# A nanobody against a ubiquinone-binding protein from Hahellaceae

An exposed stretch of β-strands poses an awkward chemical problem. Greasy side chains lie among polar groups and charges, and a binder has to cover the former without cutting the latter off from water or a partner. The site here was such a surface, on a ubiquinone-binding protein from Hahellaceae (possibly a single domain of it), and the binder was a nanobody. All structures and effects on binding described here were predicted by computation, not measured.

Target sequence: MRTPMQMFELVNDVEAYPKFLPWCRQVAVLSAGERAMTASLTVGKGRVLHSFTTRNTLSPHESIHMQLVDGPLSRLQGTWQFKPLGAEGCRVTLSLDYGLSGRLSSFAAEPLLQSMAGEVMDAFIKRAGELY

Starting nanobody: QVQLVESGGGLVQAGGSLRLSCAASGAFSSIYVMTWFRQAPGKEREFVAAVFPSDGSTTYLPSVKGRFTISRDNAKNTVYLQMSSLKPEDTAVYYCGGVPANSRSGRADRIYWGQGTQVTVSS

Computed backbone of the complex, before any changes:
């Protein structure tokens, strides 16, 4: 039903995230090119907000690698992969690797990040059904 | 159409300071986020700092955090980059960027760029 191109473009359209990710309050694309994007995401629940600035390295229709530039973590790396599944389908995976440094800001961000990681794939699959 | 003009670059010794300015003209109300990027010879353009209009929040490249301060003056449609404790590795052309409020596209051609201003830090 949905191709690697369609799923890649859905995930890469980060400015749409506030429309369907309830933890995502704001997104700004600060720079964009064919192979790279810098984006800033503000996420939170209630009064607690955290901002993450990432540099995303793009392999169009194949993968998106995200690396932390600035945020409340000692490190954050993520990889989206988009593999063909038959002629018209796509297998989408997200791998996250992050570290806490014992900084106070890291303690506040971890529960939100874990909640996001547990729910993000379902949200994107639901969004794909709304668009495609 | 928005035009961005950087100024304030120059030659400075290590440990010195410079203040870069970026004046915006044209349809400035369409600009949502102001940024600074830099490009050293032979390297890709690198994010330096951004300021968000909604709450005045800022984000920085880690290697400049604590040394550089981005700020904006809405009355003058101007963004500044105060640079202190400059190091030779800060040598680059510094570009001001303007991110439009309309989020239809995340492509490079929808972000406005200035012409750049050279910063050279001698050791």
């Amino acid at each position: 039903m949905r191709t690697p191109m369609q799923m890649f473009e859905l995930v890469n359209d980060v400015e749409a995230y506030p429309k369907f990710l309830p933890w995502c309050r704001q997104v700004a694309v600060l720079s964009a090119g064919e192979r790279a994007m810098t984006a800033s995401l503000t996420v939170g629940k209630g009064r607690v907000l955290h901002s993450f600035t990432t540099r995303n390295t793009l392999s169009p229709h194949e993968s998106i690698h995200m690396q932390l530039v600035d945020g409340p973590l000692s490190r954050l790396q993520g990889t989206w992969q988009f593999k063909p599944l038959g002629a018209e389908g796509c297998r989408v995976t997200l791998s996250l690797d992050y570290g806490l440094s014992g900084r106070l800001s890291s303690f506040a961000a971890e529960p939100l990040l874990q909640s996001m990681a547990g729910e993000v794939m379902d949200a994107f699959i639901k969004r794909a059904g709304e668009l495609y | 159409q928005v035009q961005l003009v950087e100024s304030g670059g120059g030659l400075v010794q290590a440990g010195g300071s410079l203040r870069l300015s970026c004046a915006a003209s044209g349809a400035f109300s369409s600009i949502y986020v102001m940024t600074w990027f830099r490009q050293a010879p032979g390297k890709e353009r690198e994010f330096v700092a951004a300021v968000f209009p909604s709450d005045g929040s800022t984000t920085y490249l880690p290697s400049v955090k604590g040394r550089f301060t981005i700020s904006r003056d809405n009355a003058k449609n101007t963004v500044y980059l105060q640079m202190s404790s400059l190091k030779p590795e800060d040598t680059a052309v510094y570009y001001c960027g303007g991110v439009p409020a309309n989020s239809r596209s995340g492509r490079a051609d929808r972000i406005y760029w200035g012409q750049g201003t050279q910063v050279t830090v001698s050791s």

Residues are numbered sequentially along each chain, with no antibody numbering scheme. In the starting model, the binder's V33, T35, F37, F47 and V99 surrounded the target's L30. Binder residues E44, K65 and R110 formed salt bridges with target residues R55, D70 and E15, respectively. Each design was a single edit to the current lead, which at first was the starting nanobody.

## CDR3 beside the target's E15

After G106Y, the binder was predicted to show a large loss in affinity relative to the starting design. G106, in CDR3, had only grazed the target's E15, V29 and A32, and with tyrosine there the complex could not be modelled reliably. Glycine allows backbone shapes that other residues resist, so the ring may have disturbed the loop as well as adding bulk.

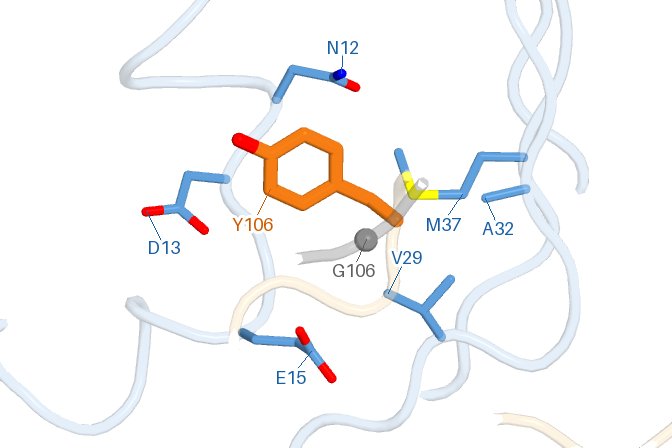
G106Y near the target's E15, V29 and A32, with the old side chain in gray, the new one in orange and target residues in blue. The close-ups each come from a single predicted structure, whose polar contacts are dashed; a bond that most other predictions lack is treated as absent in the text.

The G106V variant, set against the same lead, was a far weaker binder in the prediction. Glycine's light contacts again gave way to an uncertain placement of the whole nanobody. Valine is much smaller than tyrosine, but it branches next to the backbone, which may have been awkward for this loop.

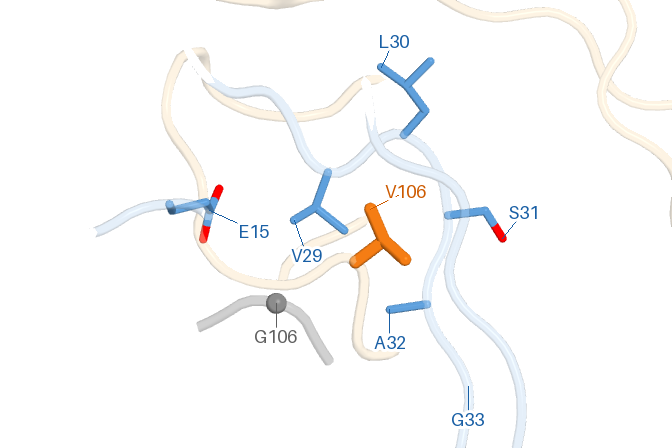
G106V laid onto the earlier pose, with target residues E15 and V29 through G33.

## CDR2 over the strands

F52W, applied to this binder, yielded a tighter predicted binder and became the current lead. In CDR2, F52 had rested against the target's A28 and S40. Tryptophan kept only the S40 contact, while the binder's A108 settled against the target's A32. Small target side chains leave room for a broad ring, so tryptophan may have covered this patch better.

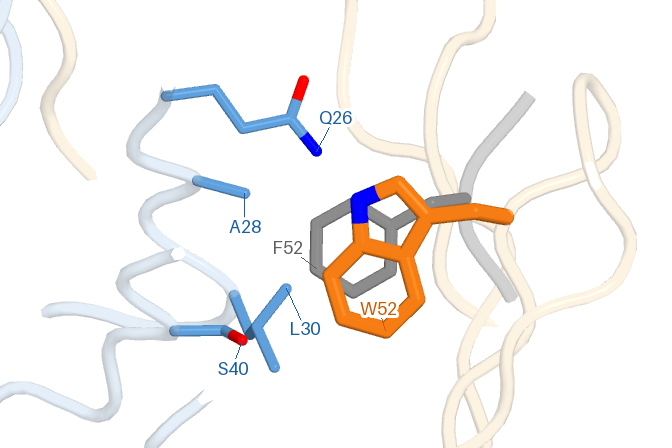
F52W with the target's Q26, A28, L30 and S40.

## The CDR3 loop

After G106R, the binder showed predicted parity in affinity with the current lead, and the edit was not kept. G106 had brushed the target's E15. The new arginine made no lasting contact, but its neighbor R107 formed a salt bridge with E15. Glycine was therefore not indispensable, perhaps because a flexible, charged side chain could stay in water while the loop adjusted.

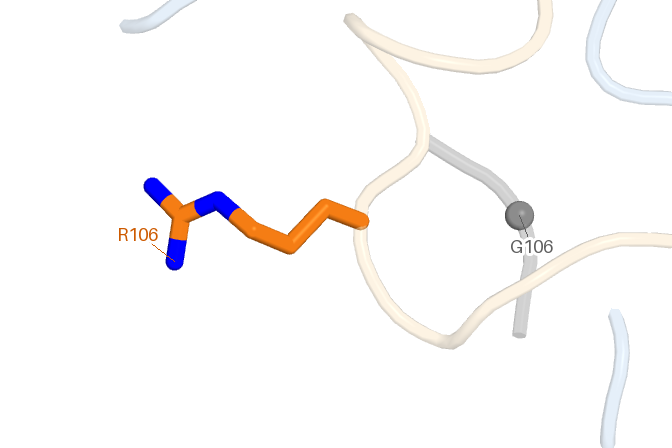
G106R with the old binder laid onto the new pose and no target residue near enough to draw.

## CDR1 at the rim

The Y32L variant was computed to be a stronger binder than the current lead and replaced it. Y32, in CDR1, had leaned on the target's A28, whereas leucine made only glancing contact with Q26, V27 and A28. Lighter contact does not explain a gain, although a smaller side chain may have let the neighboring residues seat more easily.

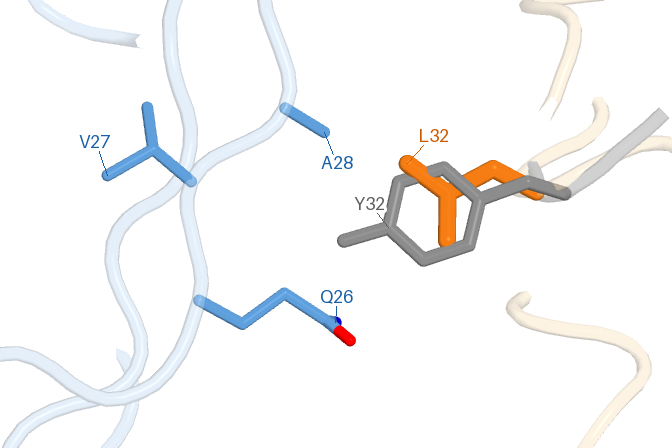
Y32L beside the target's Q26, V27 and A28.

## The polar side chains of CDR3

R110N yielded a looser predicted binder and was dropped. R110 no longer held its original salt bridge in the current lead, and neither it nor the asparagine touched the target consistently, yet the binder shifted position. Direct contacts do not account for the loss. Arginine may have supported the loop's shape or offered a longer-range attraction to the target's E15.

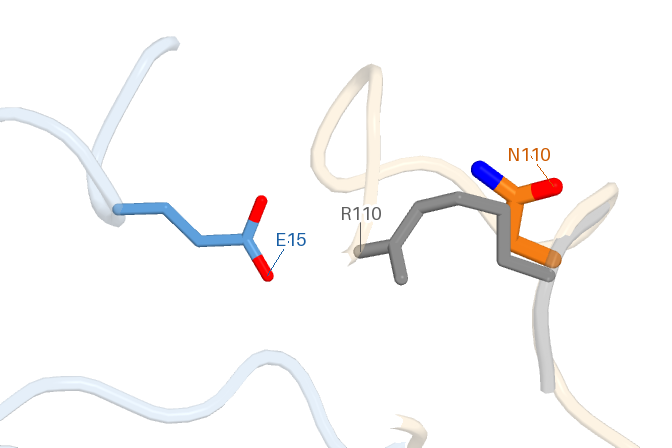
R110N with the target's E15.

After S105H, modelled affinity stayed about level with the current lead, which was retained. The binder's S105 had just reached the target's E15, and histidine found no regular partner. The serine contact seems to have been worth little.

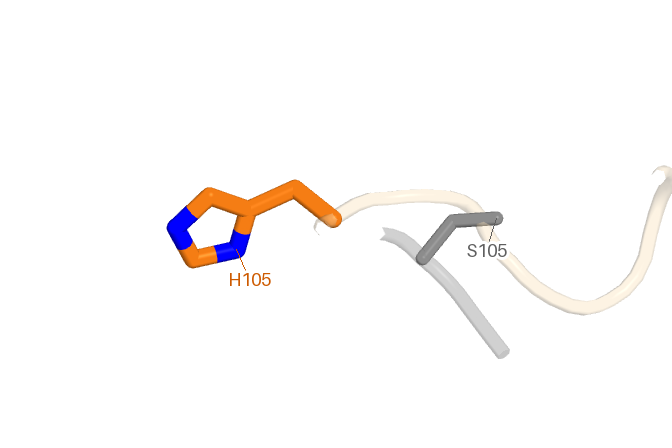
S105H, with no target residue close enough to be drawn.

## The CDR2 contact with the target's S40

The W52N variant was predicted to bind far more weakly than the current lead. W52 had lain against the target's S40, and with asparagine no dependable binding arrangement emerged. A short polar amide probably could not replace the surface that the ring covered.

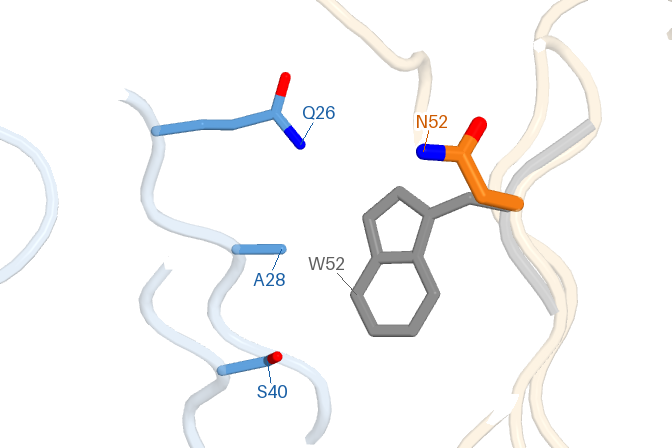
W52N laid onto the earlier pose, with the target's Q26, A28 and S40.

W52V yielded a much looser binder in the calculation, so W52 stayed. The ring's contact with the target's S40 again gave way to an unreliable model. Valine is hydrophobic but short, which suggests that this position needed reach and breadth as well as nonpolar character.

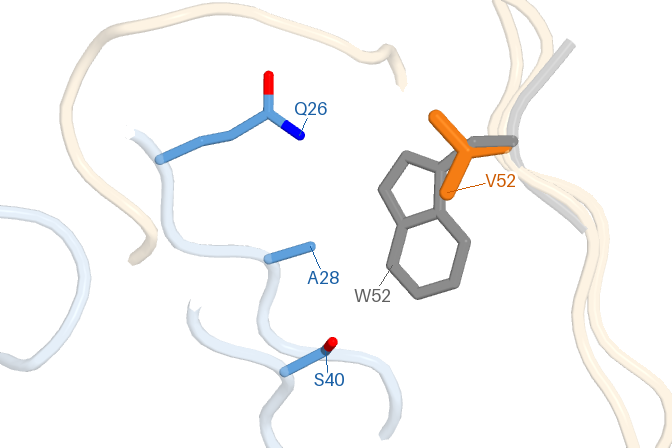
W52V laid onto the earlier pose, with the target's Q26, A28 and S40.

## CDR3 and the target's helix

After G106Y, now made in the lead carrying Y32L and F52W, predicted affinity fell far below that lead's. Glycine had skimmed the target's helical E15 and strand residue V29, while tyrosine lay against D13 in a nearby loop. Since arginine was tolerated here, the trouble with tyrosine and valine may have been rigid or branched bulk close to the backbone.

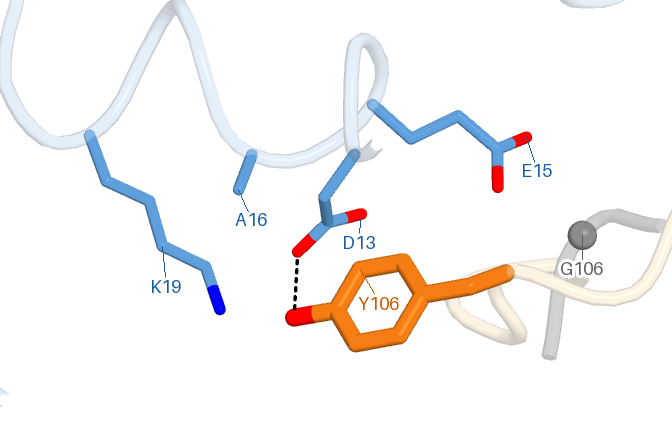
G106Y with the old binder laid onto the new pose, near the target's D13, E15, A16 and K19.

## Around the target's L30

The V33I variant, set against the current lead, was a far weaker predicted binder and was discarded. V33, in CDR1, was one of the side chains enclosing the target's L30, and isoleucine left the binding geometry unresolved. The edit adds only one carbon, so this part of the cluster probably had no room to spare.

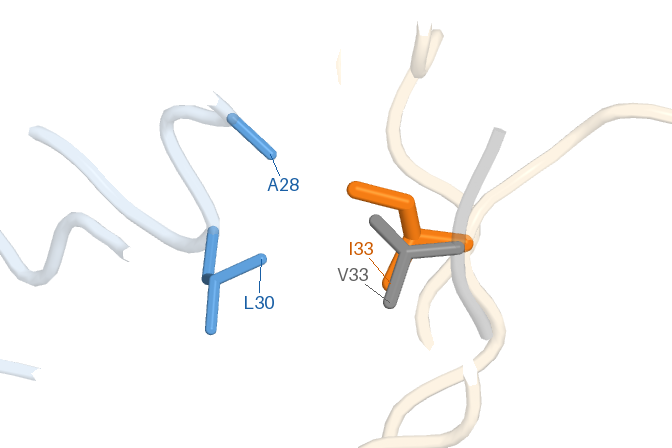
V33I laid onto the earlier pose, with the target's A28 and L30.

I111N yielded a binder predicted to be tighter, and it became the current lead. In CDR3, I111 had pressed against the target's S31. Asparagine instead formed hydrogen bonds to the backbone of the target's V29 and L30. An amide can both donate and accept hydrogen bonds, which likely suited exposed strand backbone that isoleucine could not satisfy.

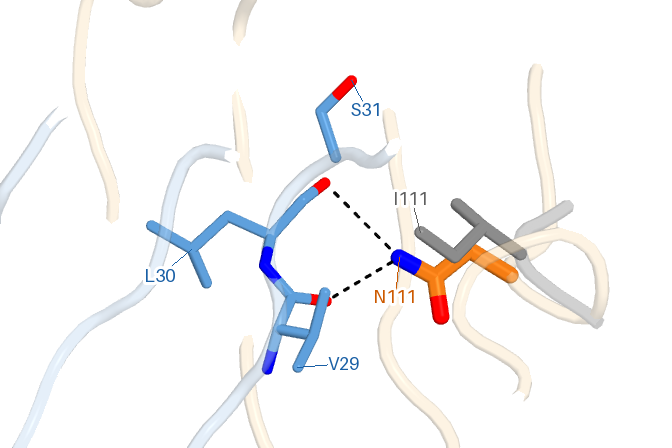
I111N with the target's V29, L30 and S31.

After T35Y, computed affinity roughly matched the current lead's, and the edit was not adopted. Like T35 in CDR1, tyrosine touched the target's L30, and it added a hydrogen bond to that residue's backbone. The binder's F37, F47 and W52 gained contacts with the target's T38, T53 and Q26, respectively. However, its V33 and V99 lost L30, and its T59 lost a hydrogen bond to the target's D70. The gains and losses apparently cancelled.

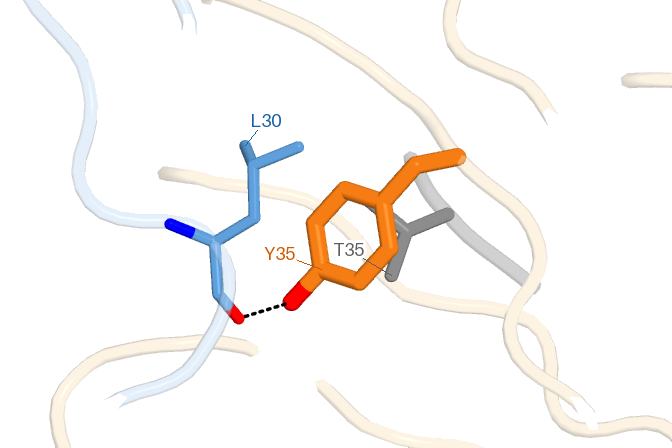
T35Y with the target's L30.

The T35D variant was expected to bind far more weakly than the current lead. Threonine had sat against the target's L30, and aspartate gave no trustworthy model of the complex. Threonine and tyrosine are both neutral and offer nonpolar surface, whereas burying a carboxylate beside leucine would probably be costly.

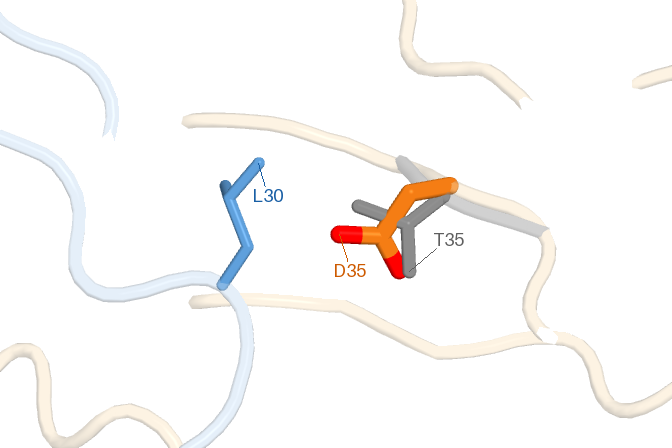
T35D laid onto the earlier pose, with the target's L30.

## CDR3 along the target's strand

A108I yielded a far looser predicted binder and was set aside. The binder's A108 had fitted against the target's A32, but isoleucine kept no stable contact. Two alanines let their backbones approach closely, and the larger, branched side chain may have prevented that.

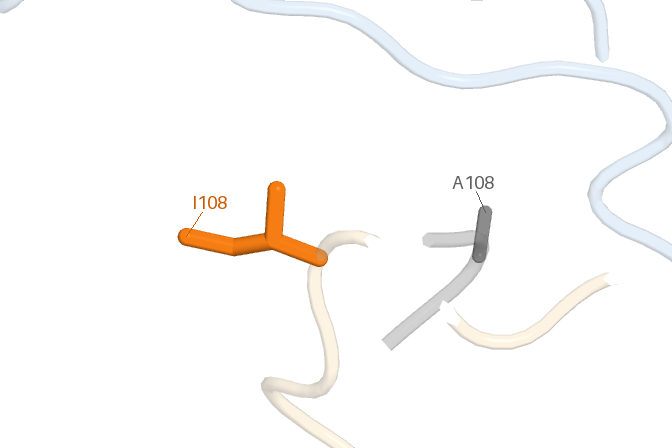
A108I with the old binder laid onto the new pose and no target residue within drawing range.

After N111D, the model showed a loss in affinity relative to the current lead, so N111 remained. The hydrogen bonds to the backbone of the target's V29 and L30 vanished, and the binder shifted. Its E44 traded the salt bridge with the target's R55 for a hydrogen bond to the E34 backbone. Its F37 and F47 lost the target's L30 and V69, despite new contacts with S31 and T53. Aspartate resembles asparagine in shape but is charged and cannot donate a side-chain hydrogen bond, which likely explains the difference.

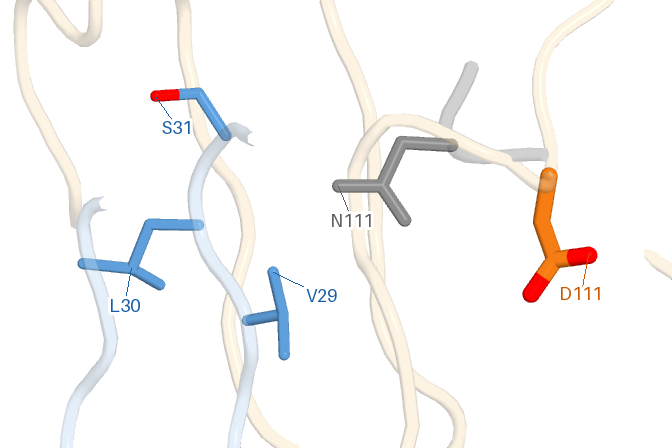
N111D with the target's V29, L30 and S31.

## The edges of the CDR3 and CDR2 contacts

The S105G variant was predicted to be about equivalent to the current lead and was not carried forward. The binder's serine had grazed the target's D13 and E15, and glycine still grazed E15. Together with the histidine result, this suggested that the side chain here mattered little.

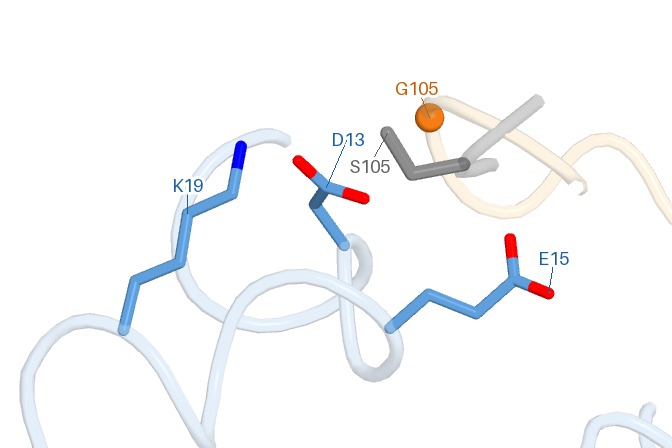
S105G with the target's D13, E15 and K19.

W52K yielded a looser binder than the current lead in the prediction and was not kept. Lysine exchanged the ring's contact with the target's S40 for a hydrogen bond to Q26. The binder's T59 gained contact with the target's T53 but lost its hydrogen bond to D70. The loss was smaller than with asparagine or valine, perhaps because lysine has reach, though it lacks a ring's breadth.

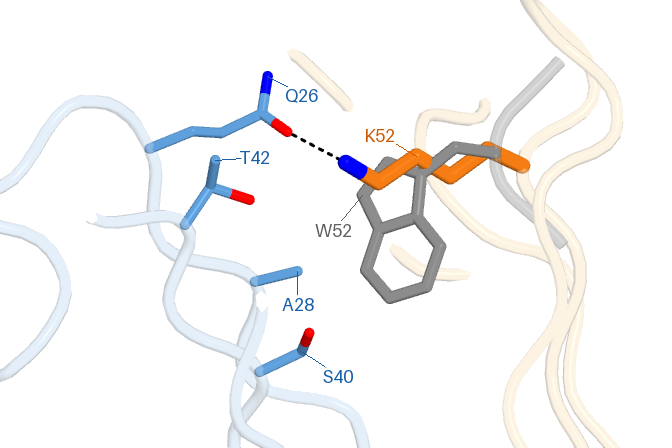
W52K with the target's Q26, A28, S40 and T42.

## What this target wants from a binder

The best design carried Y32L, F52W and I111N and was predicted to bind far more tightly than the starting nanobody. Confidence in its modelled interface was moderate.

Final sequence: QVQLVESGGGLVQAGGSLRLSCAASGAFSSILVMTWFRQAPGKEREFVAAVWPSDGSTTYLPSVKGRFTISRDNAKNTVYLQMSSLKPEDTAVYYCGGVPANSRSGRADRNYWGQGTQVTVSS

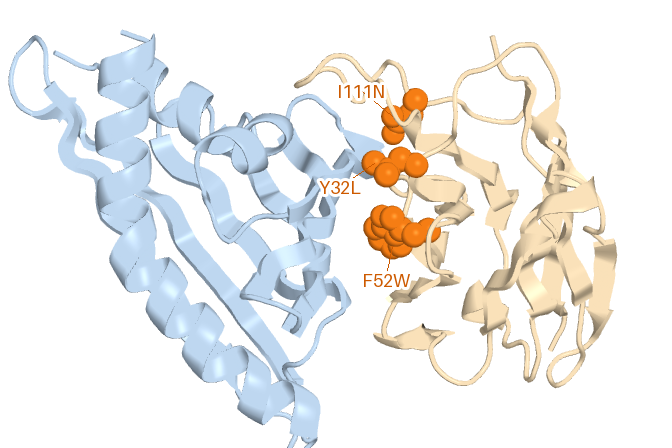
The final complex, with the target in pale blue, the binder in pale orange and the side chains changed from the start as orange spheres.

The predictions favored a snug, uncharged enclosure of the target's L30, built from the binder's V33, T35, F37, F47 and V99. They favored a broad aromatic at binder position 52 over the target's S40, and leucine over tyrosine at 32 beside the target's A28. In CDR3, they favored a neutral amide at 111 for the target's strand backbone, alanine at 108 and arginine at 110. G106 made a backbone hydrogen bond to the target's E15 in the final model, while position 105 was forgiving. The binder's E44 paired with the target's R55, and its T59, Y60 and K65 held the target's D70, although these residues were never edited.

The predictions disfavored extra bulk at binder positions 33 and 108, tyrosine or valine at 106, aspartate at 35 or 111, and giving up the ring at 52.